# Substitutions in a nanobody designed against SdhE

The target is the FAD assembly factor SdhE from Oceanospirillales.

Target sequence: MLELDVILIPFVEQAFDALSEDDKQRYEDLLAQEDTELFVWFMDRQIPEDADLARIVSMVLEHARTRKL

Starting nanobody, numbered sequentially along the chain: QVQLQESGGGLVQAGGSLRLSCAASGRAFLLRTMGWFRQAPGKEREFVAAVRLSDGSTYYADSVKGRFTISRDNAKNTVFLQMNSLKPEDTAVYYCAGSLLNSSIPYSQGSAYWGKGTQVTVSS

Predicted complex (target, then binder):
Amino acid sequence: MLELDVILIPFVEQAFDALSEDDKQRYEDLLAQEDTELFVWFMDRQIPEDADLARIVSMVLEHARTRKL
Amino acid sequence: QVQLQESGGGLVQAGGSLRLSCAASGRAFLLRTMGWFRQAPGKEREFVAAVRLSDGSTYYADSVKGRFTISRDNAKNTVFLQMNSLKPEDTAVYYCAGSLLNSSIPYSQGSAYWGKGTQVTVSS
């Protein structure tokens, strides 16, 4: 089973420093969520209802998609 | 980056005690779980102990339960492993690990930040 750290760690290493201060806070708020919520958003590709979480989830997923290309 | 630095390893007689430290630097504030693994020569790396940084919950492998205690600094940058009643089978390189997840589950080798390791040798 794919572990979420495979998506999350590369984002921290490659993209986090370039984020706005607001997006950095969004990422920290994302990591405070329960692992089951993270699984639903990243593995089942469901969109968070909270707009701030939806924004940062989208950014992390786009990073994961483009770094493989 | 997140960097982890272990210290406190060494040689100790069976029955003795040793205290390991792991200092996290860089973007360490992103870590949600920290813990310890160990690897003896010719064996696979195995889980020892972990602490969830949000609430201080602790988790131990059965082989160390009751003898080892994981704890953390109030600043949350340093995690400690107090090892009591040491046995020769505790001899290993001890690795600090950190995760971005709140999970209490032992880390897989490819999905965490790792330190370089510190040697613990328990003589009989």
């Amino acid at each position: 089973m794919l572990e979420l750290d495979v998506i999350l760690i590369p984002f921290v290493e490659q993209a986090f420093d370039a984020l706005s201060e607001d997006d950095k806070q969004r990422y920290e708020d994302l990591l405070a969520q329960e692992d089951t919520e993270l699984f639903v958003w990243f593995m089942d590709r469901q969109i968070p209802e909270d707009a701030d979480l939806a924004r940062i989830v989208s950014m992390v997923l786009e990073h994961a998609r483009t770094r493989k290309l | 980056q997140v960097q982890l630095q272990e210290s406190g390893g060494g040689l100790v007689q069976a029955g003795g005690s040793l205290r390991l430290s792991c200092a996290a630097s860089g973007r360490a504030f992103l870590l949600r779980t920290m813990g310890w693994f160990r690897q003896a020569p010719g064996k696979e790396r195995e889980f020892v102990a972990a602490v969830r940084l949000s609430d201080g919950s602790t988790y131990y492998a059965d082989s160390v339960k009751g003898r080892f205690t994981i704890s953390r600094d109030n600043a949350k940058n340093t995690v400690f492993l107090q090892m009591n009643s040491l046995k020769p089978e505790d001899t290993a390189v001890y690795y600090c690990a950190g995760s971005l997840l709140n999970s209490s589950i032992p880390y897989s080798q490819g999905s965490a930040y790792w330190g370089k390791g510190t040697q613990v040798t328990v003589s009989s």

All structures and binding effects here come from computation, not measurement.

## Leu100→His/Asn102→His

Leu100→His/Asn102→His, in CDR3, is predicted to bind worse than the starting design, our incumbent. Leu100 rests against the target's Leu8, Ile9 and Leu31, while Asn102 hydrogen-bonds to the target backbone at Leu31 and Gln33. The variant cannot be placed reliably, but histidine may be too polar for the first role and the wrong shape for the second.

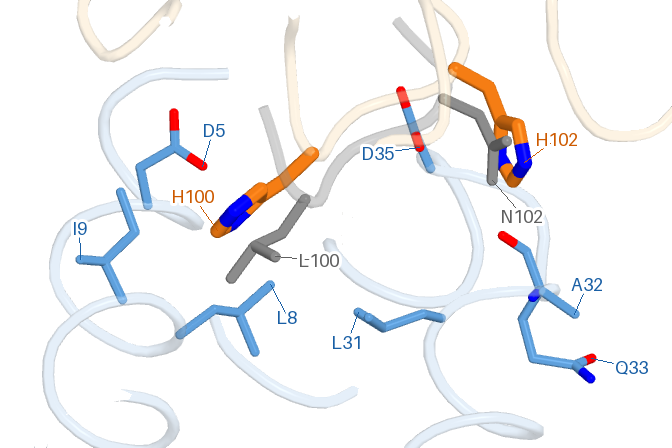
Leu100→His/Asn102→His, with old side chains gray, new ones orange, and target residues including Leu8, Ile9, Leu31 and Gln33 blue. Only one of the repeated predictions is pictured each time, with dashes for its possible hydrogen bonds; the text follows the consensus of the predictions, so the two can differ.

## Arg32→Trp/Asn102→Phe

Arg32→Trp/Asn102→Phe is expected to reduce affinity. In the incumbent, Arg32 of CDR1 touches the target's Leu31 and hydrogen-bonds to its Glu28 backbone. The new contacts are uncertain, but two bulky aromatics may fit poorly where polar side chains met the target backbone.

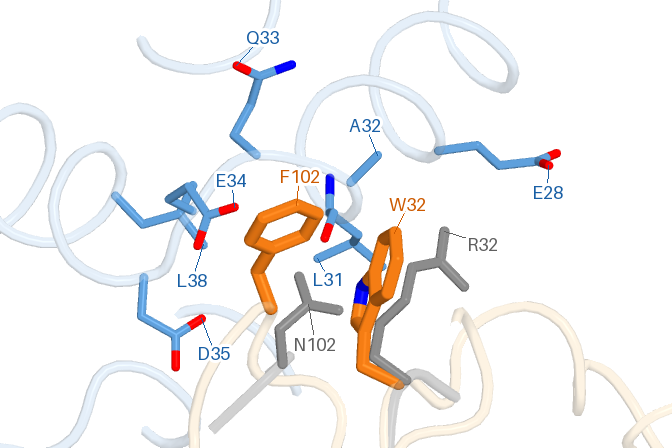
Arg32→Trp/Asn102→Phe laid onto the incumbent's pose, near target Glu28, Leu31, Gln33 and Asp35.

## Arg32→Lys/Tyr113→Gly

The pair Arg32→Lys/Tyr113→Gly is predicted to destabilize the complex. Lysine keeps the charge at position 32, but glycine removes a CDR3 side chain that packs against the target's Ile9 and hydrogen-bonds to its Glu13. No dependable structure emerges, and either substitution could be responsible.

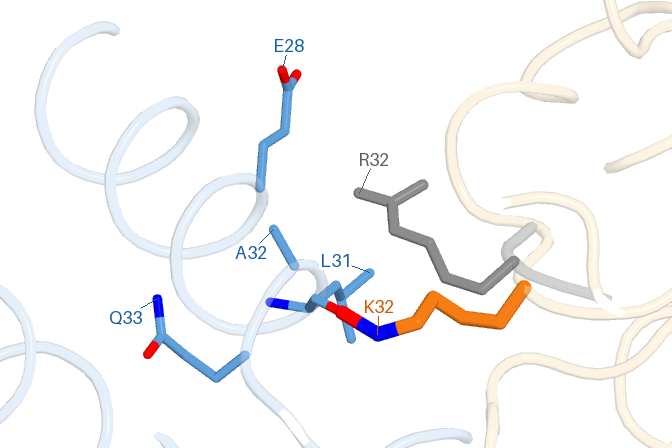
Arg32→Lys beside target Glu28, Leu31, Ala32 and Gln33.

## Leu100→Thr

On its own, Leu100→Thr is expected to hurt. Leucine covers a hydrophobic patch formed by the target's Leu8, Ile9 and Leu31. Threonine is shorter and carries a hydroxyl, so it probably covers that patch less well, although its placement is unresolved.

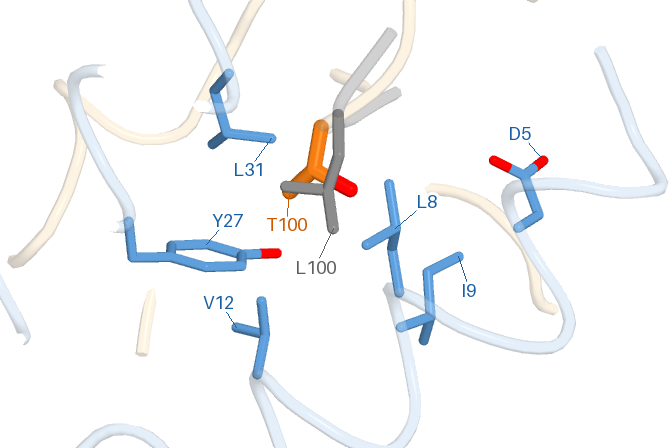
Leu100→Thr among target Leu8, Ile9, Val12 and Leu31.

## Phe29→Tyr/Leu30→Arg

The CDR1 variant Phe29→Tyr/Leu30→Arg is predicted to bind worse. Phe29 lies against the target's Phe16 and Glu28, and Leu30 nestles among its Val12, Phe16, Tyr27 and Leu31. Burying a charge there would plausibly be costly, but the variant has no trustworthy pose, and the tyrosine may also contribute.

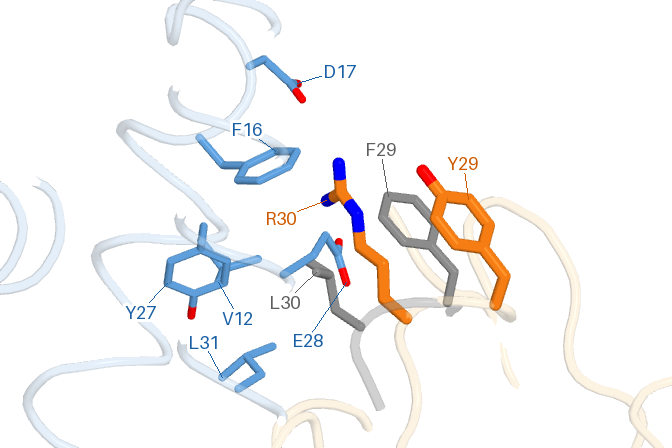
Phe29→Tyr/Leu30→Arg with target Val12, Phe16, Tyr27, Glu28 and Leu31.

## Leu30→Val

Leu30→Val is expected to reduce affinity, so the starting design remains the incumbent. Valine is still hydrophobic but is one carbon shorter. Its contacts cannot be assigned, yet the result suggests that spanning the target's Val12, Phe16, Tyr27 and Leu31 takes reach as well as nonpolar character.

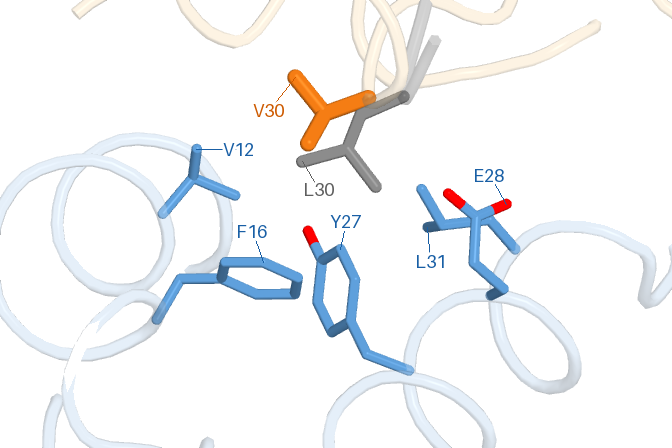
Leu30→Val facing target Val12, Phe16, Tyr27 and Leu31.

## Arg32→Gln/Gly110→Leu

Arg32→Gln/Gly110→Leu is predicted to stabilize the complex greatly and becomes the incumbent. Gln32 stays against the target's Leu31 but gives up arginine's hydrogen bond to the Glu28 backbone. In CDR3, Leu110 just grazes the target's Asp5, where glycine made no steady contact.

Elsewhere, Arg52 of CDR2 gains a salt bridge to target Glu34, and Asn102's hydrogen bond to target Asp35 now joins the two backbones. Tyr113 loses its contacts with target Ile9 and Glu13. The gain may come from this wider resettling, and neither substitution can be credited alone.

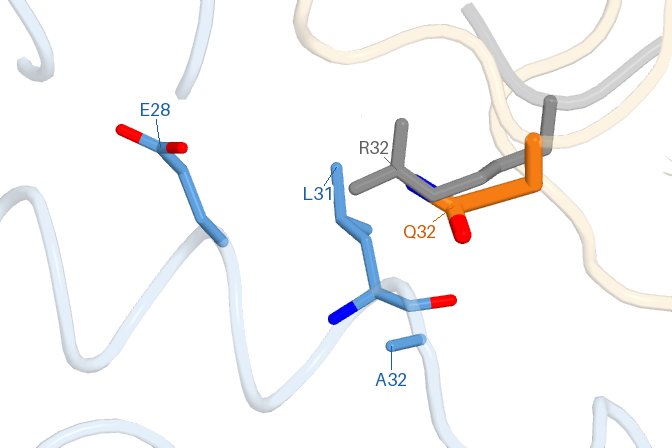
Arg32→Gln beside target Glu28, Leu31 and Ala32.

## Arg27→Lys

Arg27→Lys, in CDR1, is expected to enhance affinity and is carried forward. The incumbent's arginine makes only a salt bridge to target Asp17. Lysine keeps that bridge, packs against the target's Val12 and Phe16, and hydrogen-bonds to the Val12 backbone, much as arginine did in the starting design. Its smaller charged tip may fit the resettled interface better. The binder's Ser111 also gains a hydrogen bond to target Asp5.

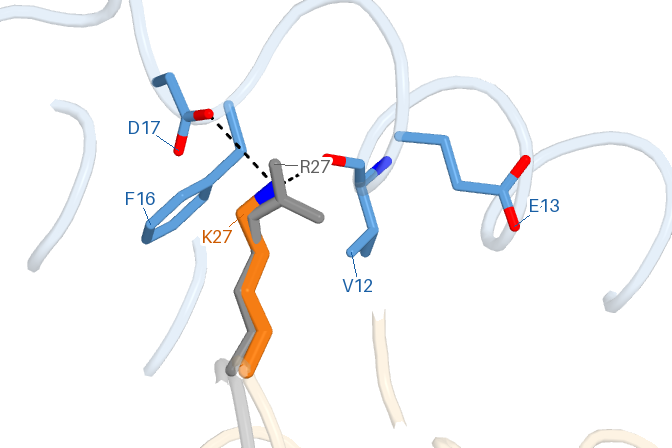
Arg27→Lys with target Val12, Glu13, Phe16 and Asp17.

## Arg52→Phe/Ser103→Asn

With Arg52→Phe/Ser103→Asn, the nanobody is predicted to bind far worse. Arg52 pairs with the target's Glu34, and Ser103 of CDR3 hydrogen-bonds to the neighbouring Asp35. The new arrangement is uncertain, but phenylalanine cannot form a salt bridge, and asparagine may not reproduce serine's geometry.

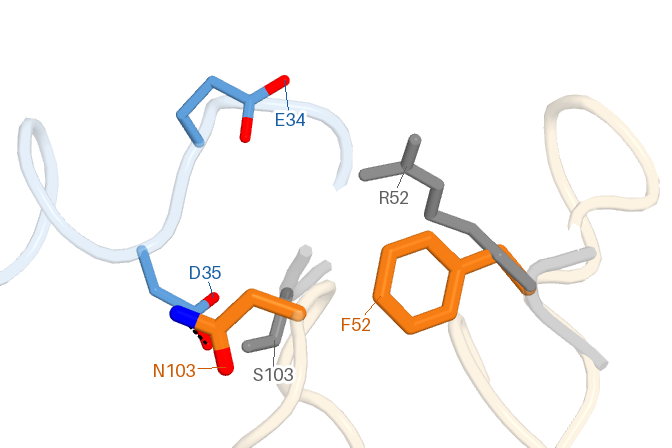
Arg52→Phe/Ser103→Asn near target Glu34 and Asp35.

## Arg52→Glu/Ala112→Val

Arg52→Glu/Ala112→Val is predicted to destabilize the complex severely. Reversing the charge at position 52 could turn attraction to target Glu34 into repulsion, while valine adds bulk where Ala112 of CDR3 meets target Ile9. Both explanations are inferences, since the variant yields no reliable pose.

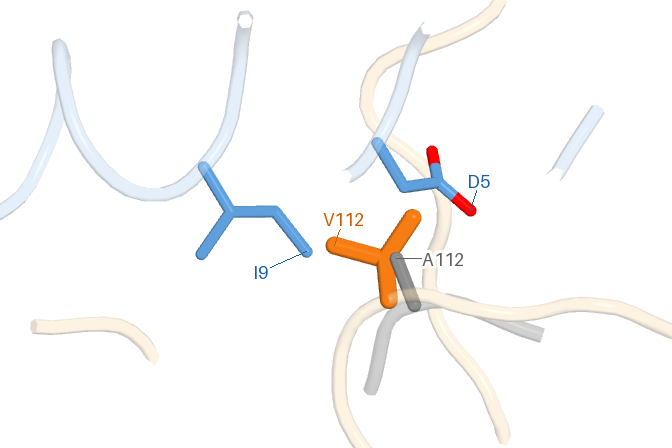
Ala112→Val beside target Asp5 and Ile9.

## Lys27→Arg/Asn102→Ala

Lys27→Arg/Asn102→Ala is expected to hurt badly. It undoes the favorable lysine and trims Asn102, which in the incumbent touches the target's Ala32 and hydrogen-bonds to that residue's backbone. Alanine's side chain cannot make this bond, which may add to the loss, though the variant's contacts are unknown.

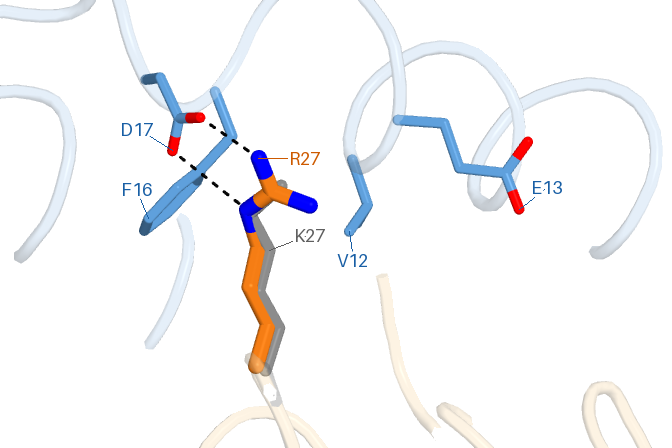
Lys27→Arg near target Val12, Phe16 and Asp17.

## Gln109→Phe

The single CDR3 substitution Gln109→Phe is expected to reduce affinity sharply. Glutamine touches the target's Met1 and hydrogen-bonds to its backbone, whereas phenylalanine finds no steady partner. Ser111 gains packing against target Asp5, but Asn102 loses its backbone bond to target Asp35, and Ala112 leaves target Ile9. The disturbance seems to spread along the loop.

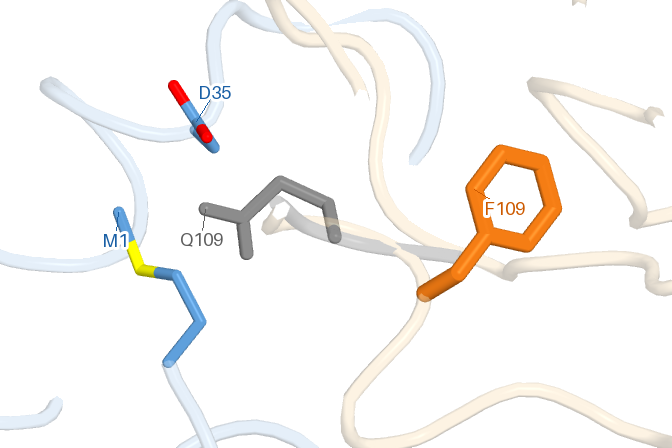
Gln109→Phe with target Met1 and Asp35.

## Leu101→Arg/Asn102→Val

The CDR3 variant Leu101→Arg/Asn102→Val is predicted to bind worse. Arg101 keeps leucine's contacts with the target's Met1, Leu4 and Asp35, and adds packing against Leu8, a hydrogen bond to the Met1 backbone, and salt bridges to Asp5 and Asp35.

Val102, however, only touches target Ala32, losing both of asparagine's hydrogen bonds. The binder's Ser103 and Ser111 lose theirs too, and Leu30 parts from target Tyr27. The new salt bridges apparently do not repay these losses.

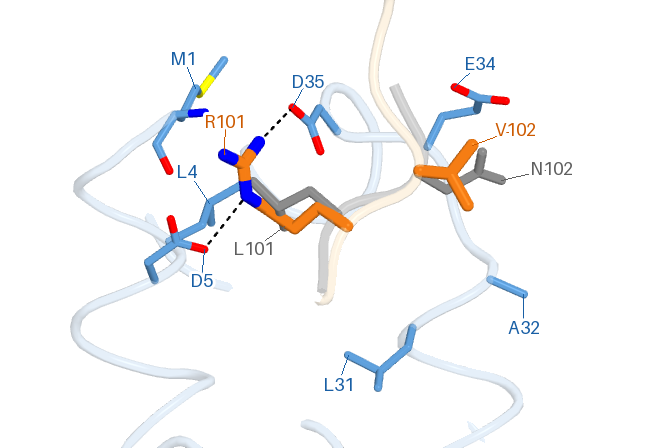
Leu101→Arg/Asn102→Val among target Met1, Leu4, Asp5, Ala32 and Asp35.

## Leu101→Met/Ser103→Arg

Leu101→Met/Ser103→Arg is predicted to destabilize the complex. Methionine holds on to the target's Leu4 and Asp35 but not its Met1. Arg103 merely brushes Met1 and Asp35, losing serine's hydrogen bond without forming a salt bridge. The binder also loses Ser111's bond to target Asp5 and Ala112's contact with target Ile9, suggesting a looser CDR3.

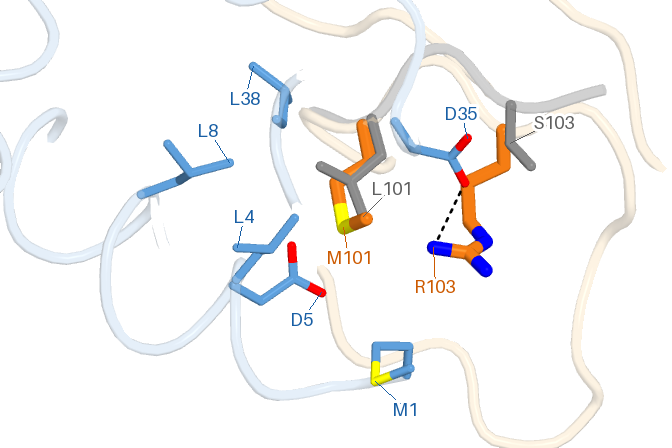
Leu101→Met/Ser103→Arg near target Met1, Leu4 and Asp35.

## Lys27→Arg/Ser104→Ala

Together, Lys27→Arg/Ser104→Ala are expected to hurt. Arginine retains the salt bridge to target Asp17 but drops the contacts with Val12 and Phe16, and Ser111 loses its bond to target Asp5. Position 104 in CDR3 scarcely reaches target Glu34 with either side chain. Given the earlier isolated change at position 27, the reversion is the likelier cause.

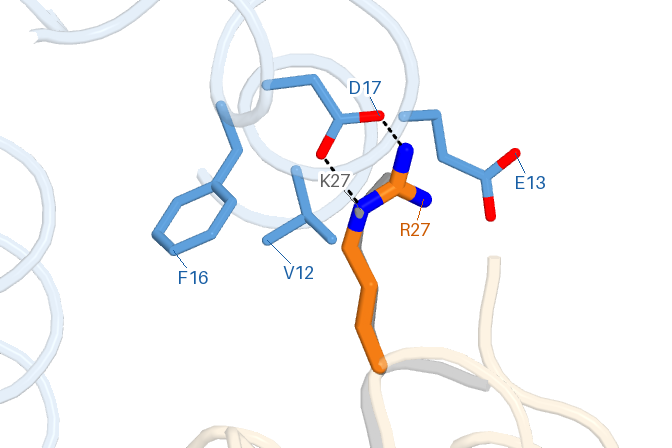
Lys27→Arg facing target Val12, Glu13, Phe16 and Asp17.

## Gln109→Phe/Leu110→Gly

Gln109→Phe/Leu110→Gly is predicted to bind better and becomes the incumbent. Phe109 again gives up glutamine's contacts with target Met1, while Gly110 lightly touches target Asp5, where the incumbent's leucine had no steady contact. Ser111 gains a backbone hydrogen bond to Asp5 and packs against target Ile9 in place of Ala112. Leu101 loses contact with Met1.

This variant differs from the strongly disfavored Gln109→Phe only at position 110. Glycine's flexibility may let the loop accommodate phenylalanine and seat Ser111 more closely. Whether Phe109 itself contributes anything remains untested.

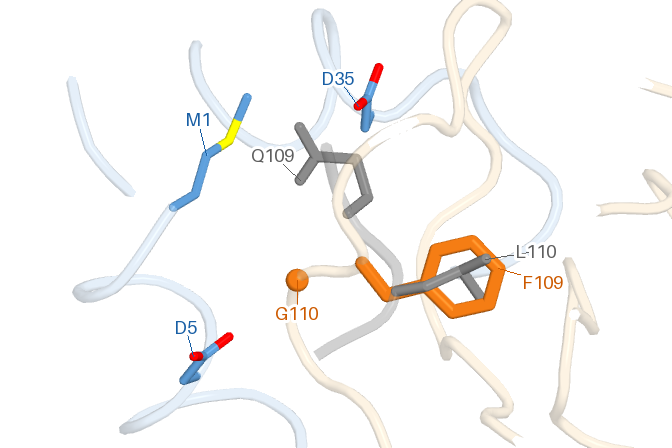
Gln109→Phe/Leu110→Gly with target Met1, Asp5 and Asp35.

## Gly110→Arg/Ser111→Arg

Gly110→Arg/Ser111→Arg is expected to reduce affinity greatly. Arg110 has no lasting target contact. Arg111 lies against the target's Asp5 and Val6, but lacks serine's hydrogen bonds to Asp5 and its packing against Ile9. Although Leu101 now reaches Asp5, Arg52 loses its salt bridge to target Glu34, and Asn102's bond to target Asp35 no longer links the two backbones. The large side chains probably shift the binder.

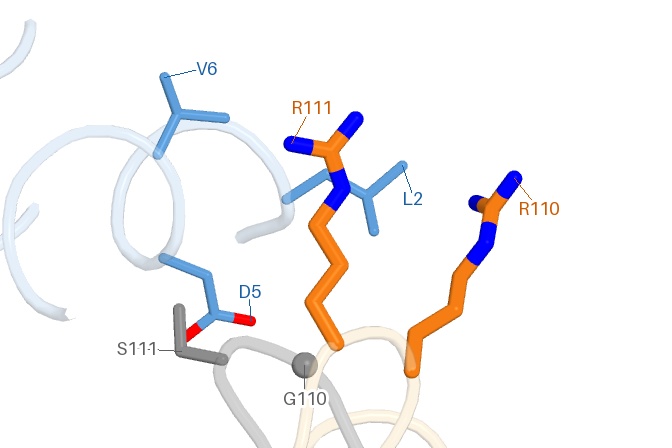
Gly110→Arg/Ser111→Arg near target Leu2, Asp5 and Val6, with the incumbent laid onto the variant's pose.

## Gln32→Met/Ser103→Tyr

Gln32→Met/Ser103→Tyr is predicted to bind far worse, and the incumbent stands. Met32 keeps contact with the target's Leu31 and adds Ala32. Tyr103 only skims the target's Met1 and Asp35, forfeiting serine's hydrogen bond. The binder's Ser104 takes up hydrogen bonding to Asp35, while Leu101 loses contact with it. Tyrosine may be too bulky here, but its effect cannot be separated from methionine's.

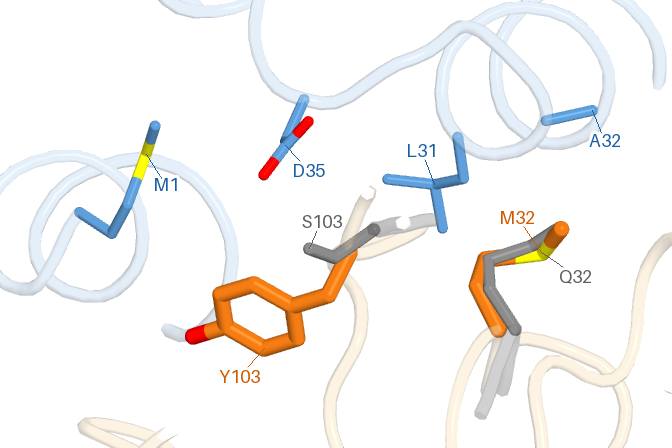
Gln32→Met/Ser103→Tyr with target Met1, Leu31, Ala32 and Asp35.

## The resulting design

The best design overall carries Arg27→Lys/Arg32→Gln/Gln109→Phe, with position 110 back to glycine, and is predicted to bind far better than the start.

Final sequence: QVQLQESGGGLVQAGGSLRLSCAASGKAFLLQTMGWFRQAPGKEREFVAAVRLSDGSTYYADSVKGRFTISRDNAKNTVFLQMNSLKPEDTAVYYCAGSLLNSSIPYSFGSAYWGKGTQVTVSS

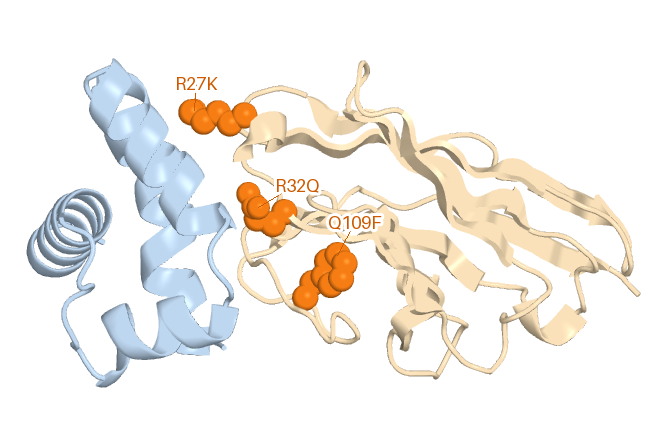
The whole final complex, with the target pale blue, the binder pale orange, and side chains that differ from the start as orange spheres.

## What SdhE wants from a binder

The predictions favor a hydrophobic center with polar contacts around it. The binder's Leu30 and Leu100 cover the target's Leu8, Ile9, Val12, Phe16, Tyr27 and Leu31, flanked by Phe29 and Leu101. Both central positions seem to need leucine's length and nonpolar surface.

Around this center, they favor positive charges at Lys27 and Arg52, facing target Asp17 and Glu34, and compact hydrogen-bonding residues in CDR3. Asn102 engages the target backbone at Ala32 and Asp35, while Ser103 and Ser111 bond to its Asp35 and Asp5. In the final model, Gln32 rests against target Leu31, and Tyr113 again meets target Ile9 and Glu13.

The predictions disfavor shortening the central leucines, and they favor Phe109 only when it is paired with Gly110. Every variant replacing Arg52, Asn102, Ser103 or Ser111 is also expected to bind worse, though each carries a second substitution. Acidic as this target is, the variants that add arginine to CDR3 are all disfavored, which suggests that preserving well-placed hydrogen bonds matters more than adding charge.